# Design review: a minibinder for a CHC2 zinc finger protein

This site asks a binder to cover exposed aromatic and aliphatic side chains while accommodating the charged and polar groups beside them. The target is a CHC2 zinc finger domain-containing protein from uncultured Schaedlerella sp., possibly represented here by a single domain, and the binder is a helical protein of 86 residues. All structures and outcomes below are computed, and none has been tested experimentally.

Target sequence: MFIPPFSIADVADLLAIQRLQNDSSGSFPVVCPFCGDRRGKMNFCVWKDGEIKNTYHCYDCGAQGNMLQLYAELNGLSGEKRYKNAYWKIMRRLETVQKNALPISM

Starting binder: DLQELQEDVPFLKFFFSNGGSAKDQIKIMLSAVKKYEKLLGPKAAKYIKAFEKGLKNDPDSVPLKYYVDVINELDELAEELAAAAQ

Binder helix 1 supplies most of the starting interface. Its acidic residues pair with target Lys81 and Lys84, while its nonpolar face meets a surface that includes target Phe2, Leu68, Tyr83, Tyr87 and Trp88. Every mutation is in the binder, and each mutant is built on and compared with the baseline, the best design up to that point.

## 1. p.Pro10Met

Pro10, in helix 1, rests against target Tyr87 and Trp88. The predicted binding outcome for p.Pro10Met, relative to the baseline, is a loss. The mutant cannot be placed reliably on the target, so its contacts offer no explanation.

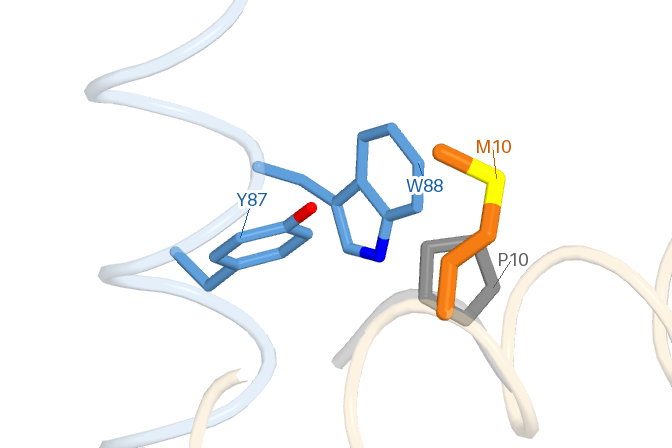
The p.Pro10Met site beside target Tyr87 and Trp88, with the old side chain gray, the new one orange and target residues blue. In every panel, a dashed line is a polar contact in that particular model; only those that persist from model to model count as bonds in the text.

## 2. p.Ser31Ile + p.Asp60Lys

Neither Ser31 in helix 2 nor Asp60 in a loop touches the target consistently. Once both mutations are in the sequence, affinity is expected to be higher, and this mutant becomes the baseline.

Ile31 reaches target Glu80, while Lys60 finds no lasting partner. Binder Pro10 loses target Tyr87, and binder Asn18 loses target Pro4 and Met67. The new packing may help, but the paired change cannot show which mutation is responsible.

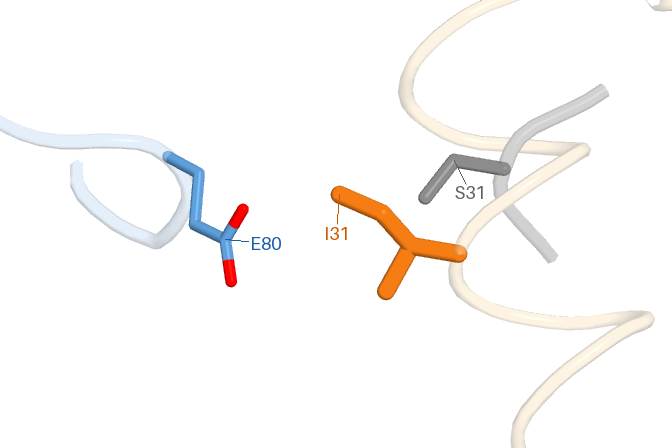
The p.Ser31Ile site with target Glu80.

## 3. p.Phe14Ile

Phe14, in helix 1, spans target Pro4, Pro5, Phe6, Met67, Leu68 and Tyr87. Carrying p.Phe14Ile, the binder is predicted to bind much like the baseline, which stays in place.

Ile14 keeps only target Pro4, Pro5 and Tyr87. However, binder Pro10 recovers target Tyr87 and binder Asn18 gains a hydrogen bond to target Asn54, which may offset the lost packing.

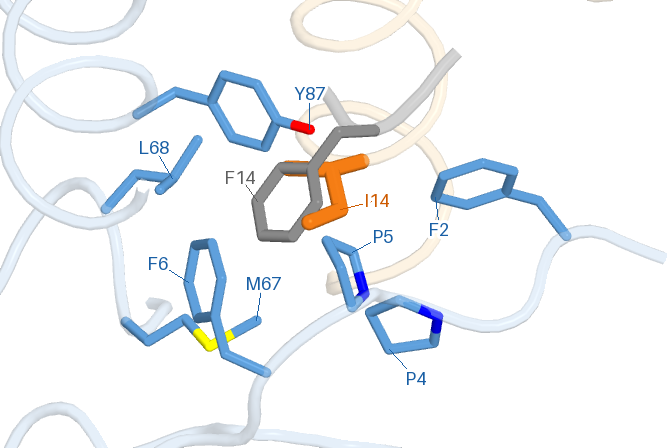
The p.Phe14Ile site among target Phe2, Pro4, Pro5, Phe6, Met67, Leu68 and Tyr87.

## 4. p.Glu7Lys

Glu7, in helix 1, lies against target Trp88 and makes a backbone hydrogen bond to it. The binder is modified through p.Glu7Lys, and its computed affinity falls. No dependable binding geometry emerges, though reversing the charge near the target's lysines is plausibly unfavorable.

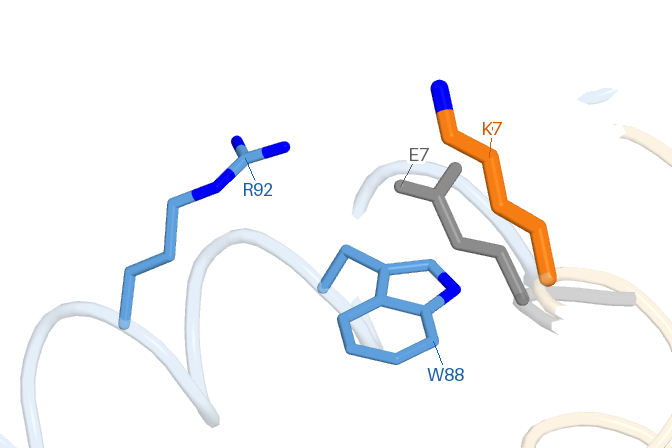
The p.Glu7Lys site with target Trp88 and Arg92.

## 5. p.Glu7Leu

The same Glu7, beside target Trp88, now becomes nonpolar. Against the target, the p.Glu7Leu mutant is predicted to perform worse than the baseline.

Its placement is also uncertain. Since a neutral and a positive replacement both lose, the carboxylate itself probably matters, consistent with its salt bridge to target Lys84 in the starting design.

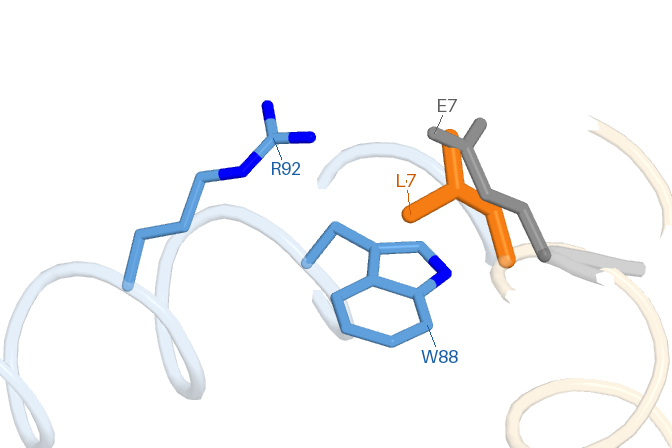
The p.Glu7Leu site with target Trp88 and Arg92.

## 6. p.Phe14Ala

This mutation removes the Phe14 ring, which touches target Pro4, Pro5, Phe6, Met67, Leu68 and Tyr87. If p.Phe14Ala is made, binding is predicted to be far better, and the mutation is carried forward.

Ala14 touches only target Tyr87. Around it, binder Pro10 regains target Tyr87, binder Phe15 meets target Leu68, and binder Asn18 hydrogen-bonds to target Asn54. A small side chain may let the helix seat better than either phenylalanine or isoleucine allows. A residue with extensive contacts can still be an obstacle.

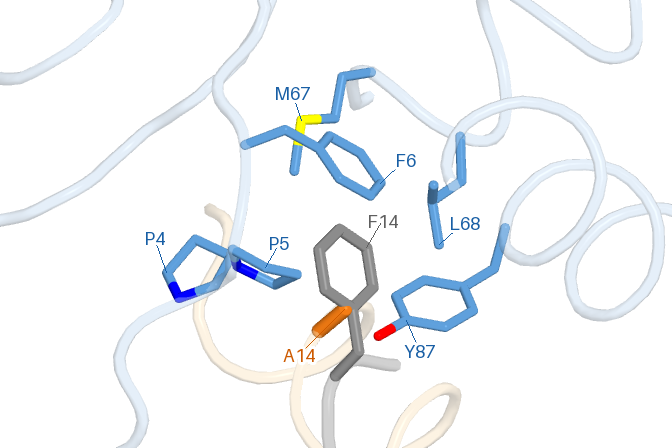
The p.Phe14Ala site among target Pro4, Pro5, Phe6, Met67, Leu68 and Tyr87.

## 7. p.Pro10Glu

An acid replaces Pro10 where it meets target Tyr87 and Trp88. The computed binding outcome for p.Pro10Glu, compared with the baseline, is a large loss.

Glu10 still touches both rings, but binder Glu4 loses its salt bridge to target Lys81, and binder Glu7 loses its bridge to target Lys84 and its hydrogen bond to target Trp88. The longer side chain may displace this end of the helix.

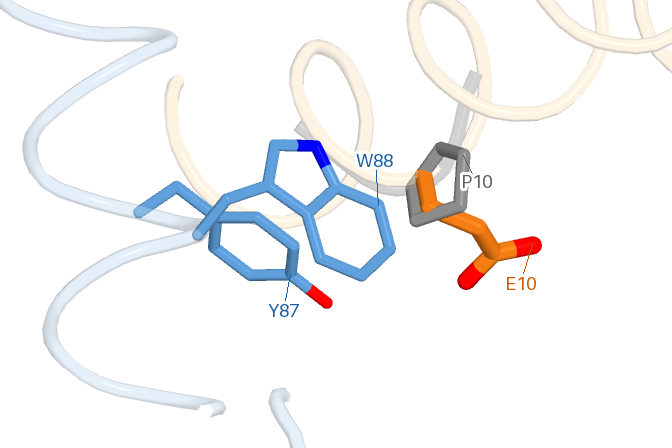
The p.Pro10Glu site with target Tyr87 and Trp88.

## 8. p.Ala14Ile + p.Leu64Ile

Ala14 touches target Tyr87, and Leu64 in helix 4 touches target Met1. Once both are isoleucine, modelled affinity is much lower.

Ile14 adds target Pro4 and Pro5, while Ile64 loses its contact. The effects are not separated here, but mutants 3 and 6 already favor alanine over isoleucine at position 14, making bulk there the likelier cause.

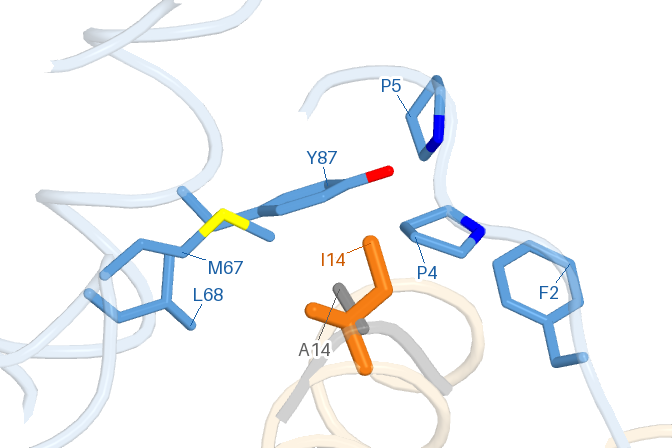
The p.Ala14Ile site among target Phe2, Pro4, Pro5, Met67, Leu68 and Tyr87.

## 9. p.Pro63Ser

Pro63 sits in a loop with no persistent target contact. Carrying p.Pro63Ser, the binder is expected to bind like the baseline, so proline stays.

Ser63 also remains off the target. Binder Phe15 picks up target Asn66 and Gln69, and binder Ile28 picks up target Tyr83, without evident benefit.

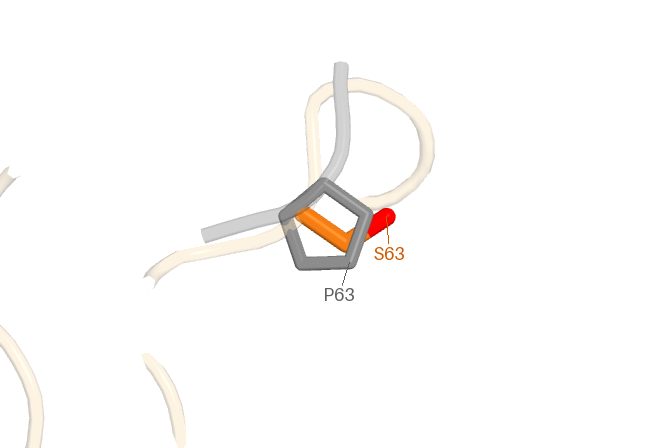
The p.Pro63Ser site, with no target residue near enough to draw.

## 10. p.Pro10Phe

An aromatic ring replaces Pro10 against target Tyr87 and Trp88. If p.Pro10Phe is made, predicted binding is far poorer.

Phe10 keeps both neighbors, and binder Ser17 gains a hydrogen bond to the backbone of target Phe2. Yet the salt bridges from binder Glu4 to target Lys81 and binder Glu7 to target Lys84 disappear. With methionine, glutamate and phenylalanine all losing, proline's compactness or its effect on helix shape seems important.

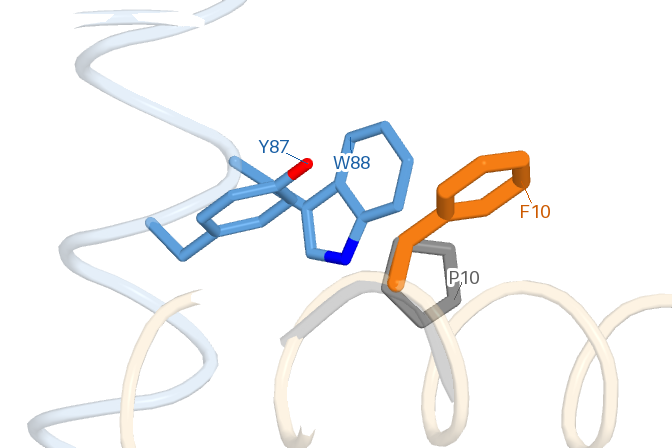
The p.Pro10Phe site with target Tyr87 and Trp88.

## 11. p.Ile31Thr

Ile31, in helix 2, leans on target Glu80. The modelled binding outcome for p.Ile31Thr is a wash, and the baseline stands.

Thr31 gives up that contact, and binder Leu64 leaves target Met1. Binder Phe15 gains target Asn66, and binder Ser17 hydrogen-bonds to the backbone of target Phe2. Contact with target Glu80 appears dispensable.

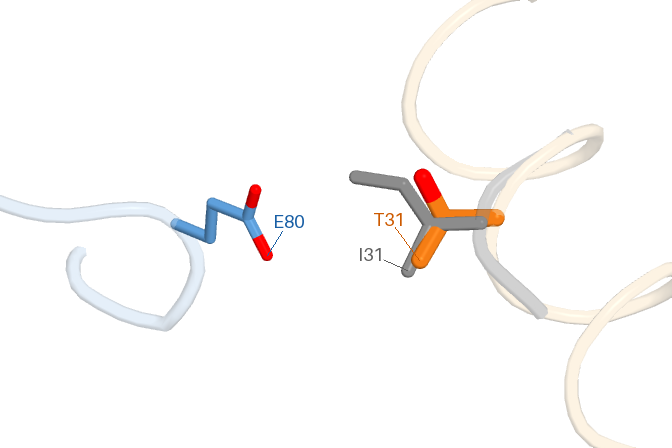
The p.Ile31Thr site with target Glu80.

## 12. p.Lys13Trp

Lys13, in helix 1, lies along target Phe2. Once p.Lys13Trp is in the sequence, affinity is predicted to be much lower.

Trp13 still meets target Phe2, and binder Phe15 and Ile28 gain contacts, but binder Leu64 and Ile71 lose target Met1 and Phe2, respectively. The bulky indole may crowd helix 4 away from the target's N-terminus, where a flexible lysine leaves room.

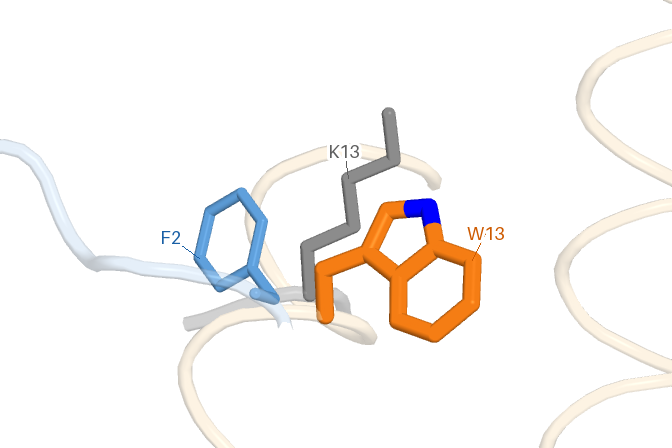
The p.Lys13Trp site with target Phe2.

## 13. p.Gln25Leu

Gln25, in helix 2, has no regular partner on the target. The predicted binding outcome for p.Gln25Leu is a gain, and this mutant becomes the baseline.

Leu25 has no partner either. Binder Phe15 gains target Gln69, and binder Leu64 loses target Met1. These shifts do not clearly explain the gain, though leucine may stabilize the helix or its packing within the binder.

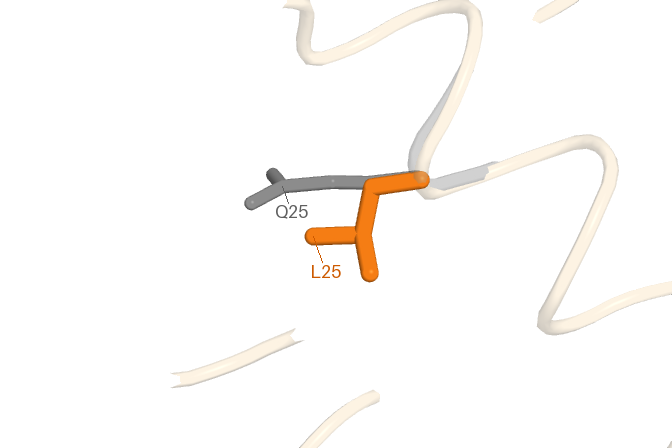
The p.Gln25Leu site, with no target residue within drawing range.

## 14. p.Ile28Asp

Ile28, in helix 2, sits against target Tyr83. Once p.Ile28Asp is introduced, computed affinity is far lower.

Asp28 only grazes target Glu80 and Tyr83. Binder Asp24 now meets that tyrosine, but binder Glu4 loses its bridges to target Lys81 and Lys84, and binder Phe15 loses target Gln69. A short carboxylate probably covers the ring poorly and may be repelled by target Glu80.

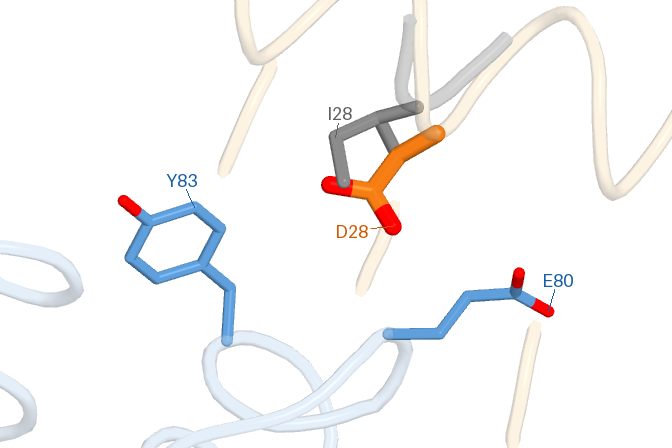
The p.Ile28Asp site with target Glu80 and Tyr83.

## 15. p.Pro63Ser

Loop residue Pro63, still off the interface, is replaced on a baseline that now contains Leu25. Carrying p.Pro63Ser, this binder is predicted to bind far worse.

Ser63 makes no stable contact, but the binder docks differently. The contrast with mutant 9 suggests that the value of a rigid loop can depend on the surrounding sequence, although local contacts do not show why.

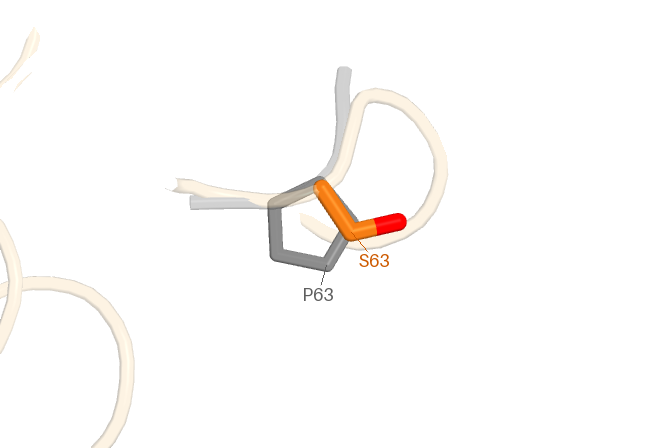
The p.Pro63Ser site, with the old binder overlaid on the new pose and no target residue near enough to draw.

## 16. p.Gly19Pro

Gly19, in the loop after helix 1, shares a backbone-to-backbone hydrogen bond with target Lys53. The binder is modified through p.Gly19Pro, and its predicted affinity falls sharply.

Pro19 merely brushes target Asn66 and Gln69. Binder Glu4 and Glu7 lose bridges to target Lys81 and Lys84, respectively, and binder Ser17 leaves target Phe2. Proline lacks an amide hydrogen and restricts the backbone, so it probably cannot reproduce glycine's turn.

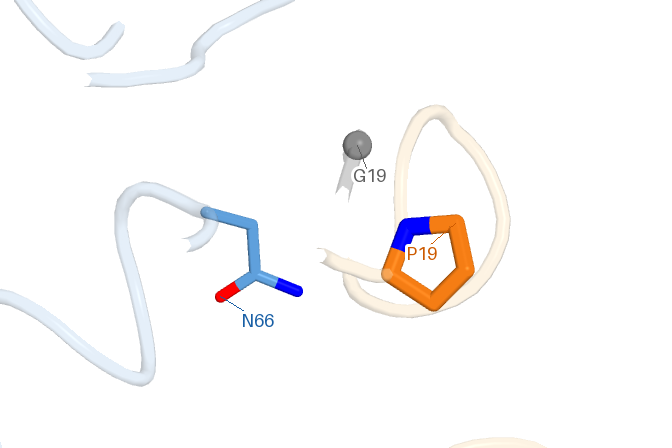
The p.Gly19Pro site with target Asn66, the old binder overlaid on the new pose.

## 17. p.Tyr67Val

Binder Tyr67, in helix 4, does not engage the target consistently. The p.Tyr67Val mutant is expected to perform worse than the baseline.

Val67 likewise stays clear, and binder Asn18 adds packing against target Asn54. The interface does not explain the loss, which may reflect valine's smaller size or weaker helix preference.

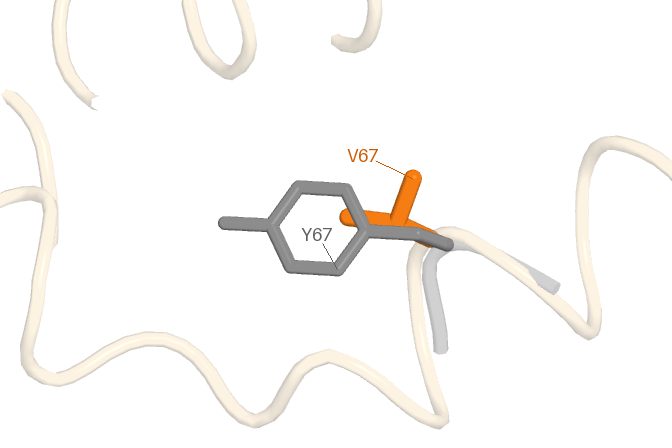
The p.Tyr67Val site, with no target residue close enough to show.

## 18. p.Asn18Thr

Loop residue Asn18 hydrogen-bonds to target Asn54 and touches target Asn66 and Met67. If p.Asn18Thr is made, binding is predicted to be comparable, and asparagine stays.

Thr18 keeps the packing and hydrogen-bonds to target Asn66 instead, suggesting that either small polar residue can serve.

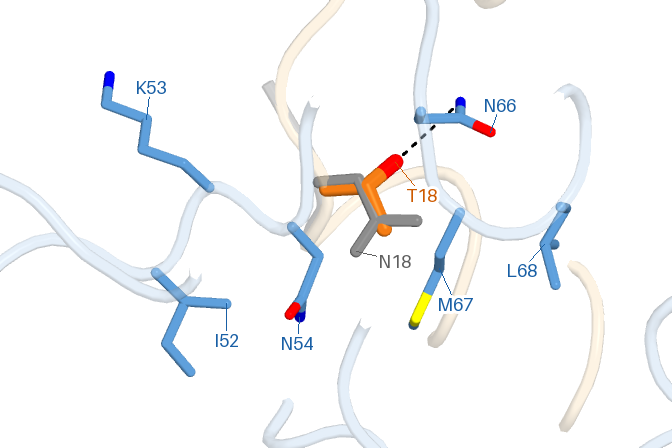
The p.Asn18Thr site among target Ile52, Lys53, Asn54, Asn66, Met67 and Leu68.

## What this target wants

The best design is mutant 13, carrying p.Phe14Ala + p.Gln25Leu + p.Ser31Ile + p.Asp60Lys. It is predicted to bind far better than the starting design, with a confidently modelled interface.

Final binder: DLQELQEDVPFLKAFFSNGGSAKDLIKIMLIAVKKYEKLLGPKAAKYIKAFEKGLKNDPKSVPLKYYVDVINELDELAEELAAAAQ

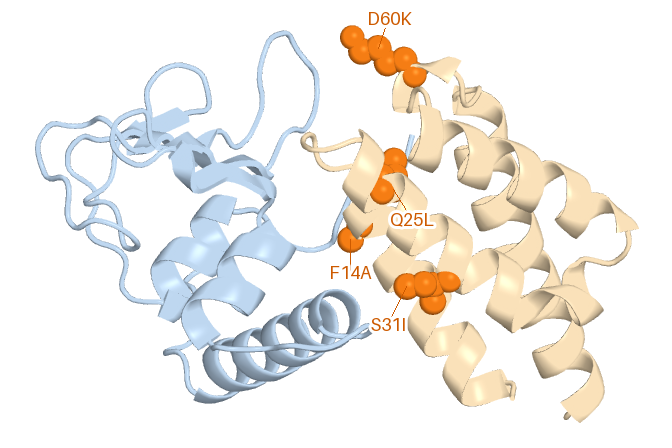
The final complex, with the target pale blue, the binder pale orange and side chains that differ from the start as orange spheres.

The predictions favor an interface carried by binder helix 1, with acidic Glu4, Glu7 and Asp8 facing the target's Lys81 and Lys84 patch. They favor compact residues beside target Tyr87: proline at binder position 10 and alanine at 14. Binder Phe11 and Phe15 cover target Leu68 and Tyr83, while binder Lys13, Phe16, Ser17 and Ile71 surround target Phe2, although of these two groups only Lys13 is tested by mutation.

Elsewhere in the binder, the predictions favor a small polar residue at 18, glycine at 19, leucine at 25 and a nonpolar side chain at 28. Position 31 accepts isoleucine or threonine. They argue against added bulk at 10, 13 or 14, removing the acid at 7, placing an acid at 28 and putting proline at 19. They also favor keeping binder Pro63 and Tyr67, even though neither holds a contact with the target.